Designing a minibinder against the toxin CcdB

The target was the toxin CcdB from Myxococcota, a member of a family best known for poisoning bacterial DNA gyrase.

Target sequence, possibly a single domain of the protein: MAQFDVYKNVRGGKFSLLLDVQTDLLARLATRVVVPMATVKQYGATPISRLNPIFKIQGARYVLVFQELAAIEANGLGEQVGTLAAHRAELVAALDLLLTGI

The binding site combined helices, strands and loops of the target. Helical Leu95 and Leu99 offered nonpolar surface, as did Val33 and Ala70 on strands and Leu69 in a loop. Another stretch ran from Gln22 and Thr23 through helical Leu25 and Leu26 to a loop holding Leu29 and Ala30. Asp96 and Glu73 supplied negative charges.

The starting design was a helical minibinder of 92 residues: SEERAAEARRLRLVRAAKRFLERSDGGPQGPRQAYIALIVAATSFPEDDPAYQQLAAGLRELPRFDPNDPDDRRALRRILDDLERELEARLS

Predicted structure:
């Protein structure tokens, strides 16, 4: 598994996909830090500019809800459905904004 | 330089993690947020950076961080303190 791979959320619900932000060196941890993702339709709220970027995964548009960043049990990540590694700079910028305010 | 800017950014992330840990009201939210911030900060290091290797080694001693466990919180604080000291030395 590589950084910024996207997985199905085993628990389902509004946040149907999860963005894994951990690197391979941290793959042995029991938990993964993830950003939950919901379709634009299911999210319903107005996206916050830099904290809620939107990307297409398998034909649907997903809002990344960085403010809901969480550590979850690794077995909560299901089938891999894509990757957002091509958008690394924007994803890293969102993490920096969330954690440092800059 | 670009290298100094990247290290300054990493130091800001480490300091943010320490602030989460030090603002705990005795509950687990501060330590939980500090752990998450440290994991995220690791993503900003090149994999060949000795600081990243040391960070990864320290985190392997915490394979399931328990934010309620004082020993785990102390181990996390040591990792953050060491990393802050290293980055400050690089920027001096």
């Amino acid at each position: 598994m590589a950084q910024f791979d996207v997985y199905k959320n085993v628990r389902g619900g509004k946040f149907s996909l999860l963005l894994d932000v951990q690197t391979d060196l941290l793959a042995r941890l029991a938990t993964r830090v993830v950003v939950p993702m919901a379709t634009v339709k299911q999210y319903g709220a107005t996206p916050i500019s830099r904290l809620n970027p939107i990307f297409k995964i398998q034909g649907a548009r997903y809002v990344l809800v960085f403010q809901e960043l969480a550590a979850i049990e690794a077995n909560g990540l299901g089938e891999q459905v894509g990757t957002l590694a091509a958008h690394r700079a924007e994803l890293v910028a969102a993490l920096d904004l969330l954690l440092t305010g800059i | 330089s670009e290298e100094r800017a990247a290290e300054a950014r990493r130091l800001r992330l480490v300091r943010a993690a320490k602030r989460f840990l030090e603002r705990s009201d005795g509950g687990p939210q501060g330590p939980r947020q500090a752990y998450i911030a440290l994991i995220v900060a690791a993503t900003s290091f090149p994999e060949d950076d000795p600081a990243y290797q040391q960070l990864a080694a320290g985190l392997r001693e915490l394979p399931r961080f328990d934010p309620n466990d004082p020993d785990d919180r102390r181990a996390l604080r040591r990792i953050l303190d060491d990393l802050e000291r290293e980055l400050e030395a690089r920027l001096s």

All structures and outcomes here came from computational prediction of the interface, and none was confirmed by experiment. Each mutant carried a substitution in the binder and was compared with the baseline, meaning the best design up to that point.

1. Phe20Val scored far below the baseline. Phe20, in the binder's first helix, had only grazed the target's Leu99, and valine made no consistent contact at all. Binder Leu13 also lost its packing on target Thr100, and binder Ala37 its packing on target Leu99. The large ring may have braced the first two helices in position, which would explain why a residue with so little direct contact mattered so much.

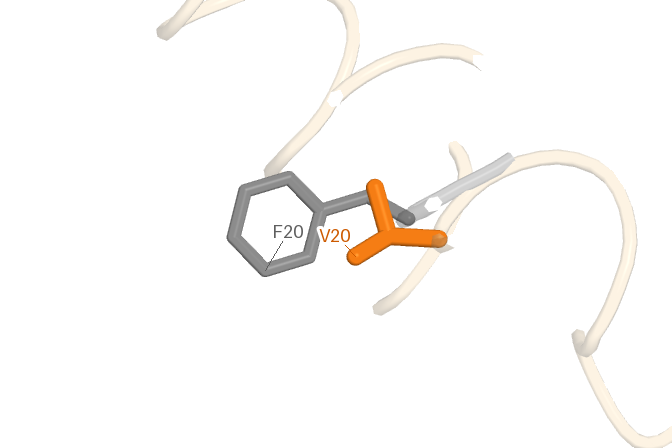
Phe20Val, with the old binder laid onto the new pose and no target residue near enough to draw; close-ups show the old side chain in gray, the new one in orange and target residues in blue. Throughout, dashed lines are the polar contacts of just the one model drawn; the text goes by what most predictions agree on, which may be fewer bonds.

2. Tyr35Phe came in below the baseline. This position in the binder's second helix lightly touched the target's Leu29 and Thr31 with either side chain. The substitution removed only a hydroxyl group, so that group probably contributed something, although the contacts did not reveal what.

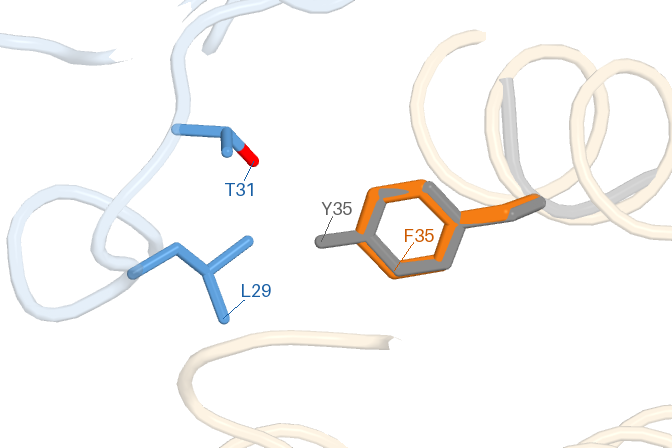
Tyr35Phe beside target Leu29 and Thr31.

3. With Tyr35Asn, the score fell far below the baseline. Tyrosine had brushed the target's Leu29 and Thr31, but the asparagine mutant could not be placed on the target with confidence, so its contacts could not be interpreted. Since a small polar side chain fared worse than phenylalanine, the position seemed to depend on the aromatic ring as well as the hydroxyl.

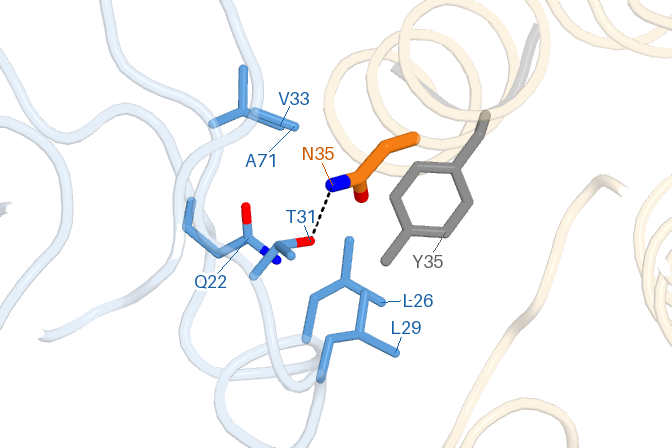
Tyr35Asn with target Gln22, Leu26, Leu29, Thr31, Val33 and Ala71.

4. Val40Thr also scored far below the baseline. Val40, in the binder's second helix, rested against the target's Leu95 and Leu99, and threonine kept those contacts. The two side chains have nearly the same shape, but threonine has a hydroxyl in place of a methyl group. The likely cost was burying that polar group against leucines, which cannot replace the hydrogen bonds it would make with water.

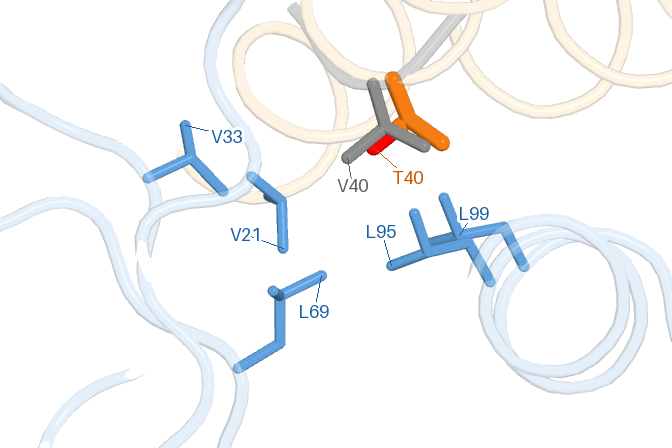
Val40Thr among target Val21, Val33, Leu69, Leu95 and Leu99.

5. Arg64Trp left the design far below the baseline. From a binder loop, Arg64 had packed against the target's Ala30 and formed a salt bridge with its Glu73. Tryptophan still reached Ala30 but had no charge to offer the glutamate. The lost salt bridge was the simplest explanation, though a bulky, rigid ring may also have suited the loop poorly.

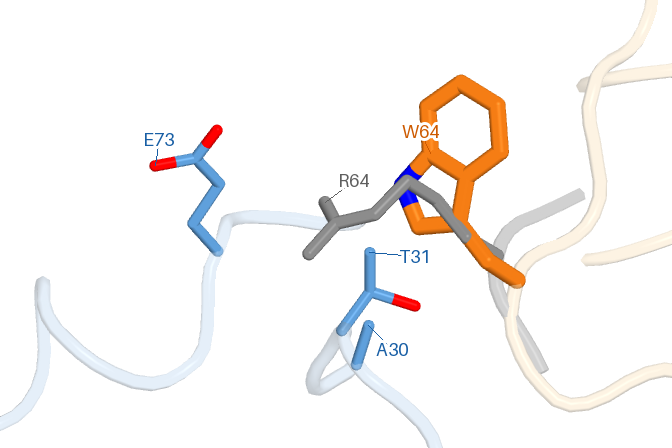
Arg64Trp near target Ala30, Thr31 and Glu73.

6. The Leu13Ser mutant scored below the baseline. Leucine in the binder's first helix had covered the target's Leu99 and Thr100, which the short, polar serine hardly reached. Binder Arg9 lost its packing on target Asp96, binder Ala37 lost target Leu99, and binder Glu47 came close to the similarly charged target Asp24. Removing the nonpolar bulk appeared to loosen the fit along this target helix.

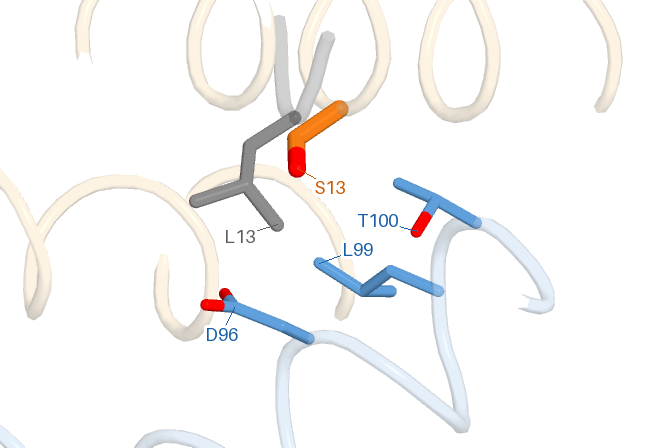
Leu13Ser facing target Asp96, Leu99 and Thr100.

7. Thr43Ser scored above the baseline and was carried forward. Threonine, in the binder's second helix, had packed on the target's Gln3 and Thr23. Serine lay against Gln22 and Thr23 instead and formed a hydrogen bond to the Thr23 backbone, while binder Glu47 gained contact with target Leu25. Dropping the methyl group plausibly gave the hydroxyl room to approach the target's main chain.

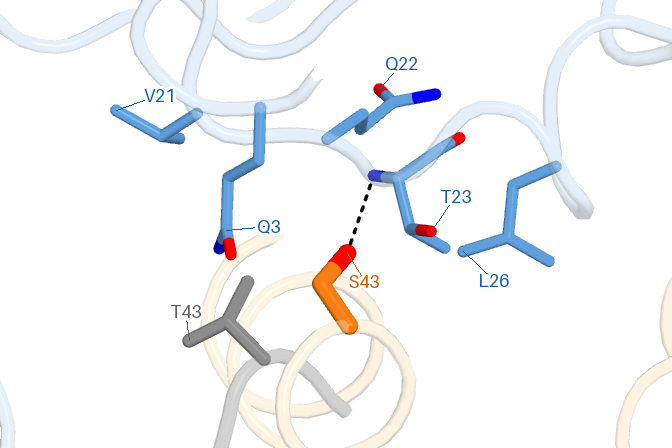
Thr43Ser with target Gln3, Val21, Gln22, Thr23 and Leu26.

8. Ala37Thr lifted the score above the baseline and joined Thr43Ser in the design. Both alanine and threonine, in the binder's second helix, packed against the target's Leu99. No new partner appeared, but the larger side chain may have filled the space more snugly. Threonine had been costly at position 40, so even positions facing the same leucine differed in what they accepted.

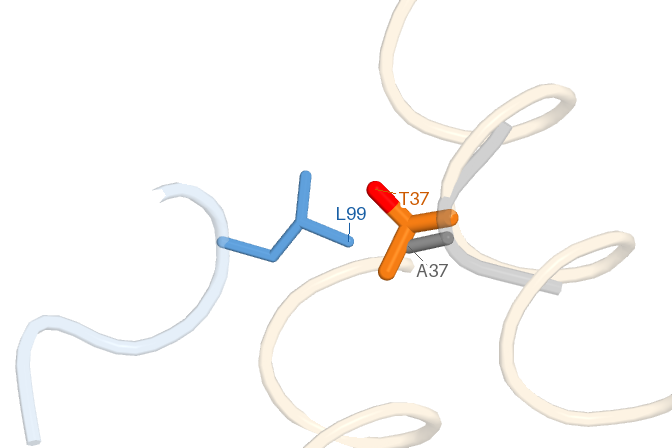
Ala37Thr against target Leu99.

9. Glu47Ser scored about level with the baseline and was not kept. This binder loop residue lay against the target's Leu25 before and after the substitution. Neither the negative charge nor the length of glutamate seemed necessary beside that uncharged partner.

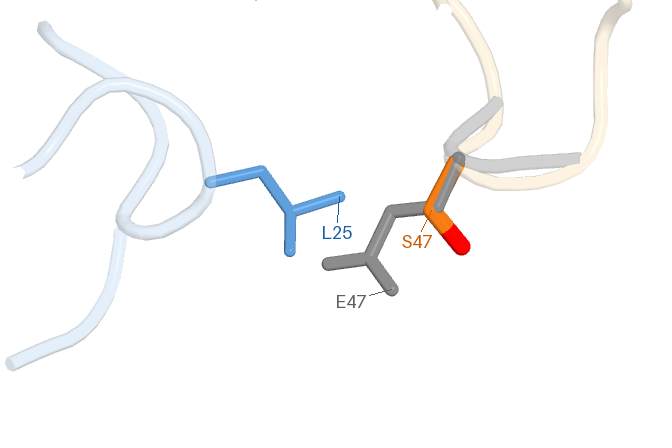
Glu47Ser next to target Leu25.

10. Arg9His dropped the design below the baseline. In the binder's first helix, Arg9 had packed on the target's Val92 and Asp96 and made a salt bridge with the aspartate. Histidine, shorter and mostly uncharged at neutral pH, only skimmed Asp96. The loss of both reach and charge probably accounted for the decline.

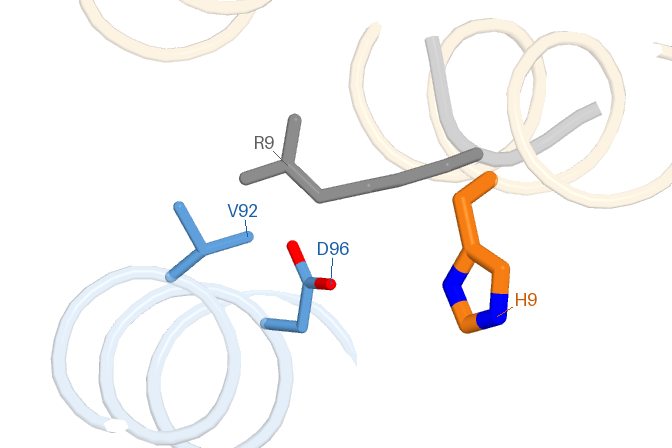
Arg9His opposite target Val92 and Asp96.

11. For Pro63Asp, the score was about even with the baseline, and proline stayed. This binder loop residue had made a main-chain hydrogen bond to the backbone of the target's Ala30. Aspartate also bonded to that backbone and added packing on target Leu29 and Ala30, to no clear benefit. The bond common to both versions may have mattered more than the identity of the side chain.

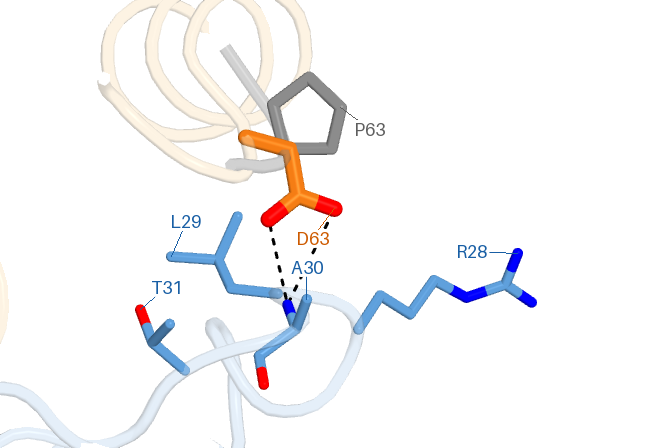
Pro63Asp alongside target Arg28, Leu29, Ala30 and Thr31.

12. Arg9Ile scored below the baseline. Isoleucine still packed on the target's Asp96 but gave up arginine's salt bridge and its contact with target Val92. Binder Arg12 paired with Asp96 instead, without making up the difference. Together with the histidine mutant, this suggested that position 9 itself was best served by a long, positively charged side chain.

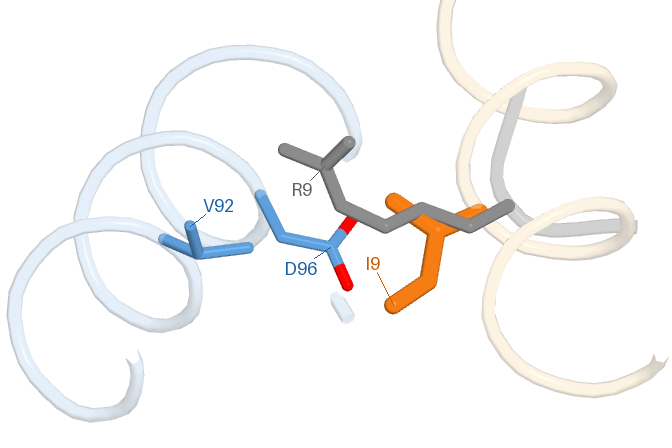
Arg9Ile opposite target Val92 and Asp96.

13. Glu47Lys was essentially tied with the baseline and was set aside. Lysine only grazed the target's Leu25, where glutamate had packed against it. Negative, neutral and positive side chains had now scored alike at this binder loop position, implying that its charge counted for little.

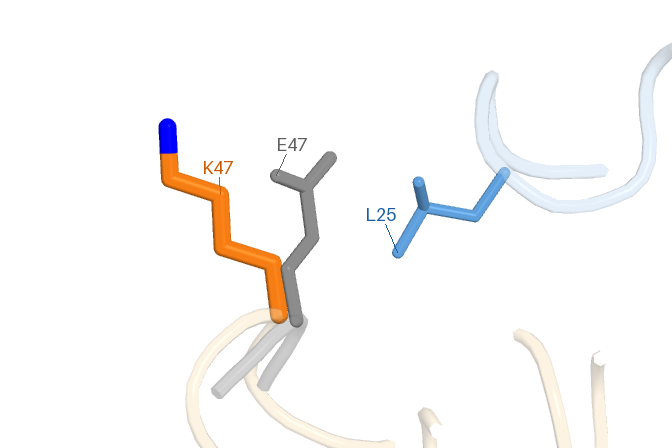
Glu47Lys next to target Leu25.

14. Leu62Trp likewise scored on a par with the baseline, so leucine remained. Both side chains, in a binder loop, made only glancing contact with the target's Leu29. The larger ring was apparently accommodated without adding anything useful to the interface.

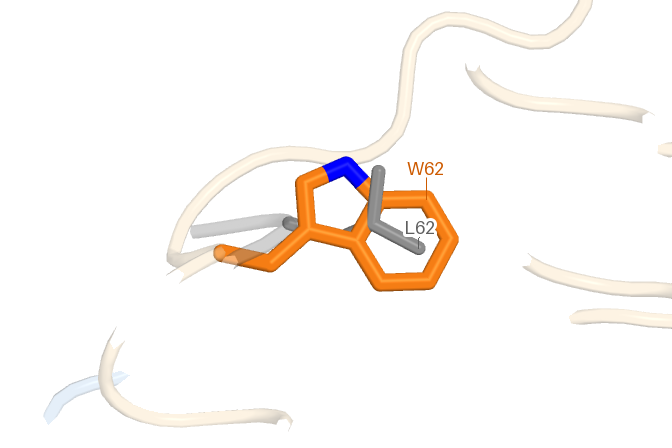
Leu62Trp, with no target residue close enough to be drawn.

15. Leu62Ile scored above the baseline and was added to the design. Isoleucine touched the target's Leu29 as lightly as leucine had, but binder Ala42 now packed on target Leu26, and binder Leu59 on target Leu29. Isoleucine branches closer to the backbone, which may have adjusted the loop and settled the nearby helices against these leucines. As tryptophan had brought no gain, shape seemed more important here than size.

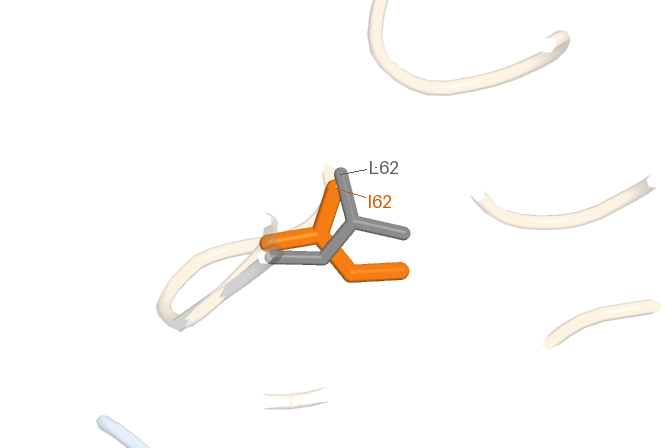
Leu62Ile, with no target residue near enough to appear.

16. Phe45Met ended up below the baseline and was discarded. Neither side chain at this binder loop position held a lasting contact with the target. Elsewhere, binder Ala42 lost its packing on target Leu26, and binder Ser43 and Tyr52 lost theirs on target Thr23. Tyr52 gained a hydrogen bond to Thr23 and binder Ala56 met target Leu25, but binder Arg60 drew near the target's Arg28, another positive charge. The rigid ring may have supported this part of the binder better than flexible methionine did.

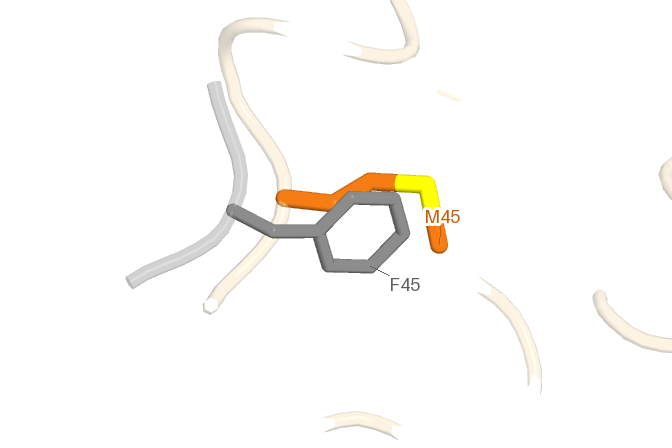
Phe45Met, with no target residue within drawing range.

The best design overall carried Ala37Thr + Thr43Ser + Leu62Ile. It scored far above the starting design, and its interface was predicted with confidence.

Final sequence: SEERAAEARRLRLVRAAKRFLERSDGGPQGPRQAYITLIVAASSFPEDDPAYQQLAAGLREIPRFDPNDPDDRRALRRILDDLERELEARLS

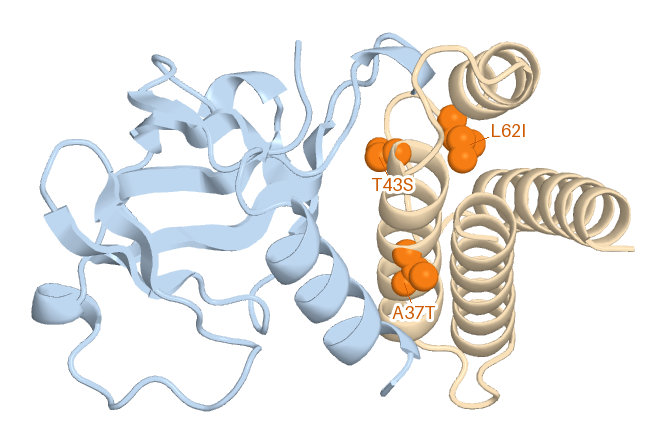
The final complex, with the target in pale blue, the binder in pale orange and the side chains changed from the start as orange spheres.

For this target, the predictions favored nonpolar packing supported by well-placed salt bridges. The target's Leu95, Leu99 and Thr100 were best covered by hydrophobic side chains at binder positions 13 and 40, with threonine preferred to alanine at 37. Binder Ile36 and Ile39 covered the surface around target Val33, and binder Ala42, Tyr52, Leu55, Ala56 and Leu59 gathered around target Leu26, though none of these was varied. Arginine was favored at binder positions 9 and 64, opposite target Asp96 and Glu73. The target's backbone offered hydrogen bonds at Thr23, to a small serine at binder position 43, and at Ala30, to binder position 63.

The predictions also favored binder residues that made little or no direct contact: phenylalanine at 20 and 45, tyrosine at 35 and isoleucine at 62. Positions 47 and 63 tolerated the alternatives tried. The changes to avoid, by these predictions, were polar side chains at 13 or 40, loss of the arginine at 9 or 64, and replacement of the aromatic residues at 20, 35 or 45 with smaller or more flexible ones.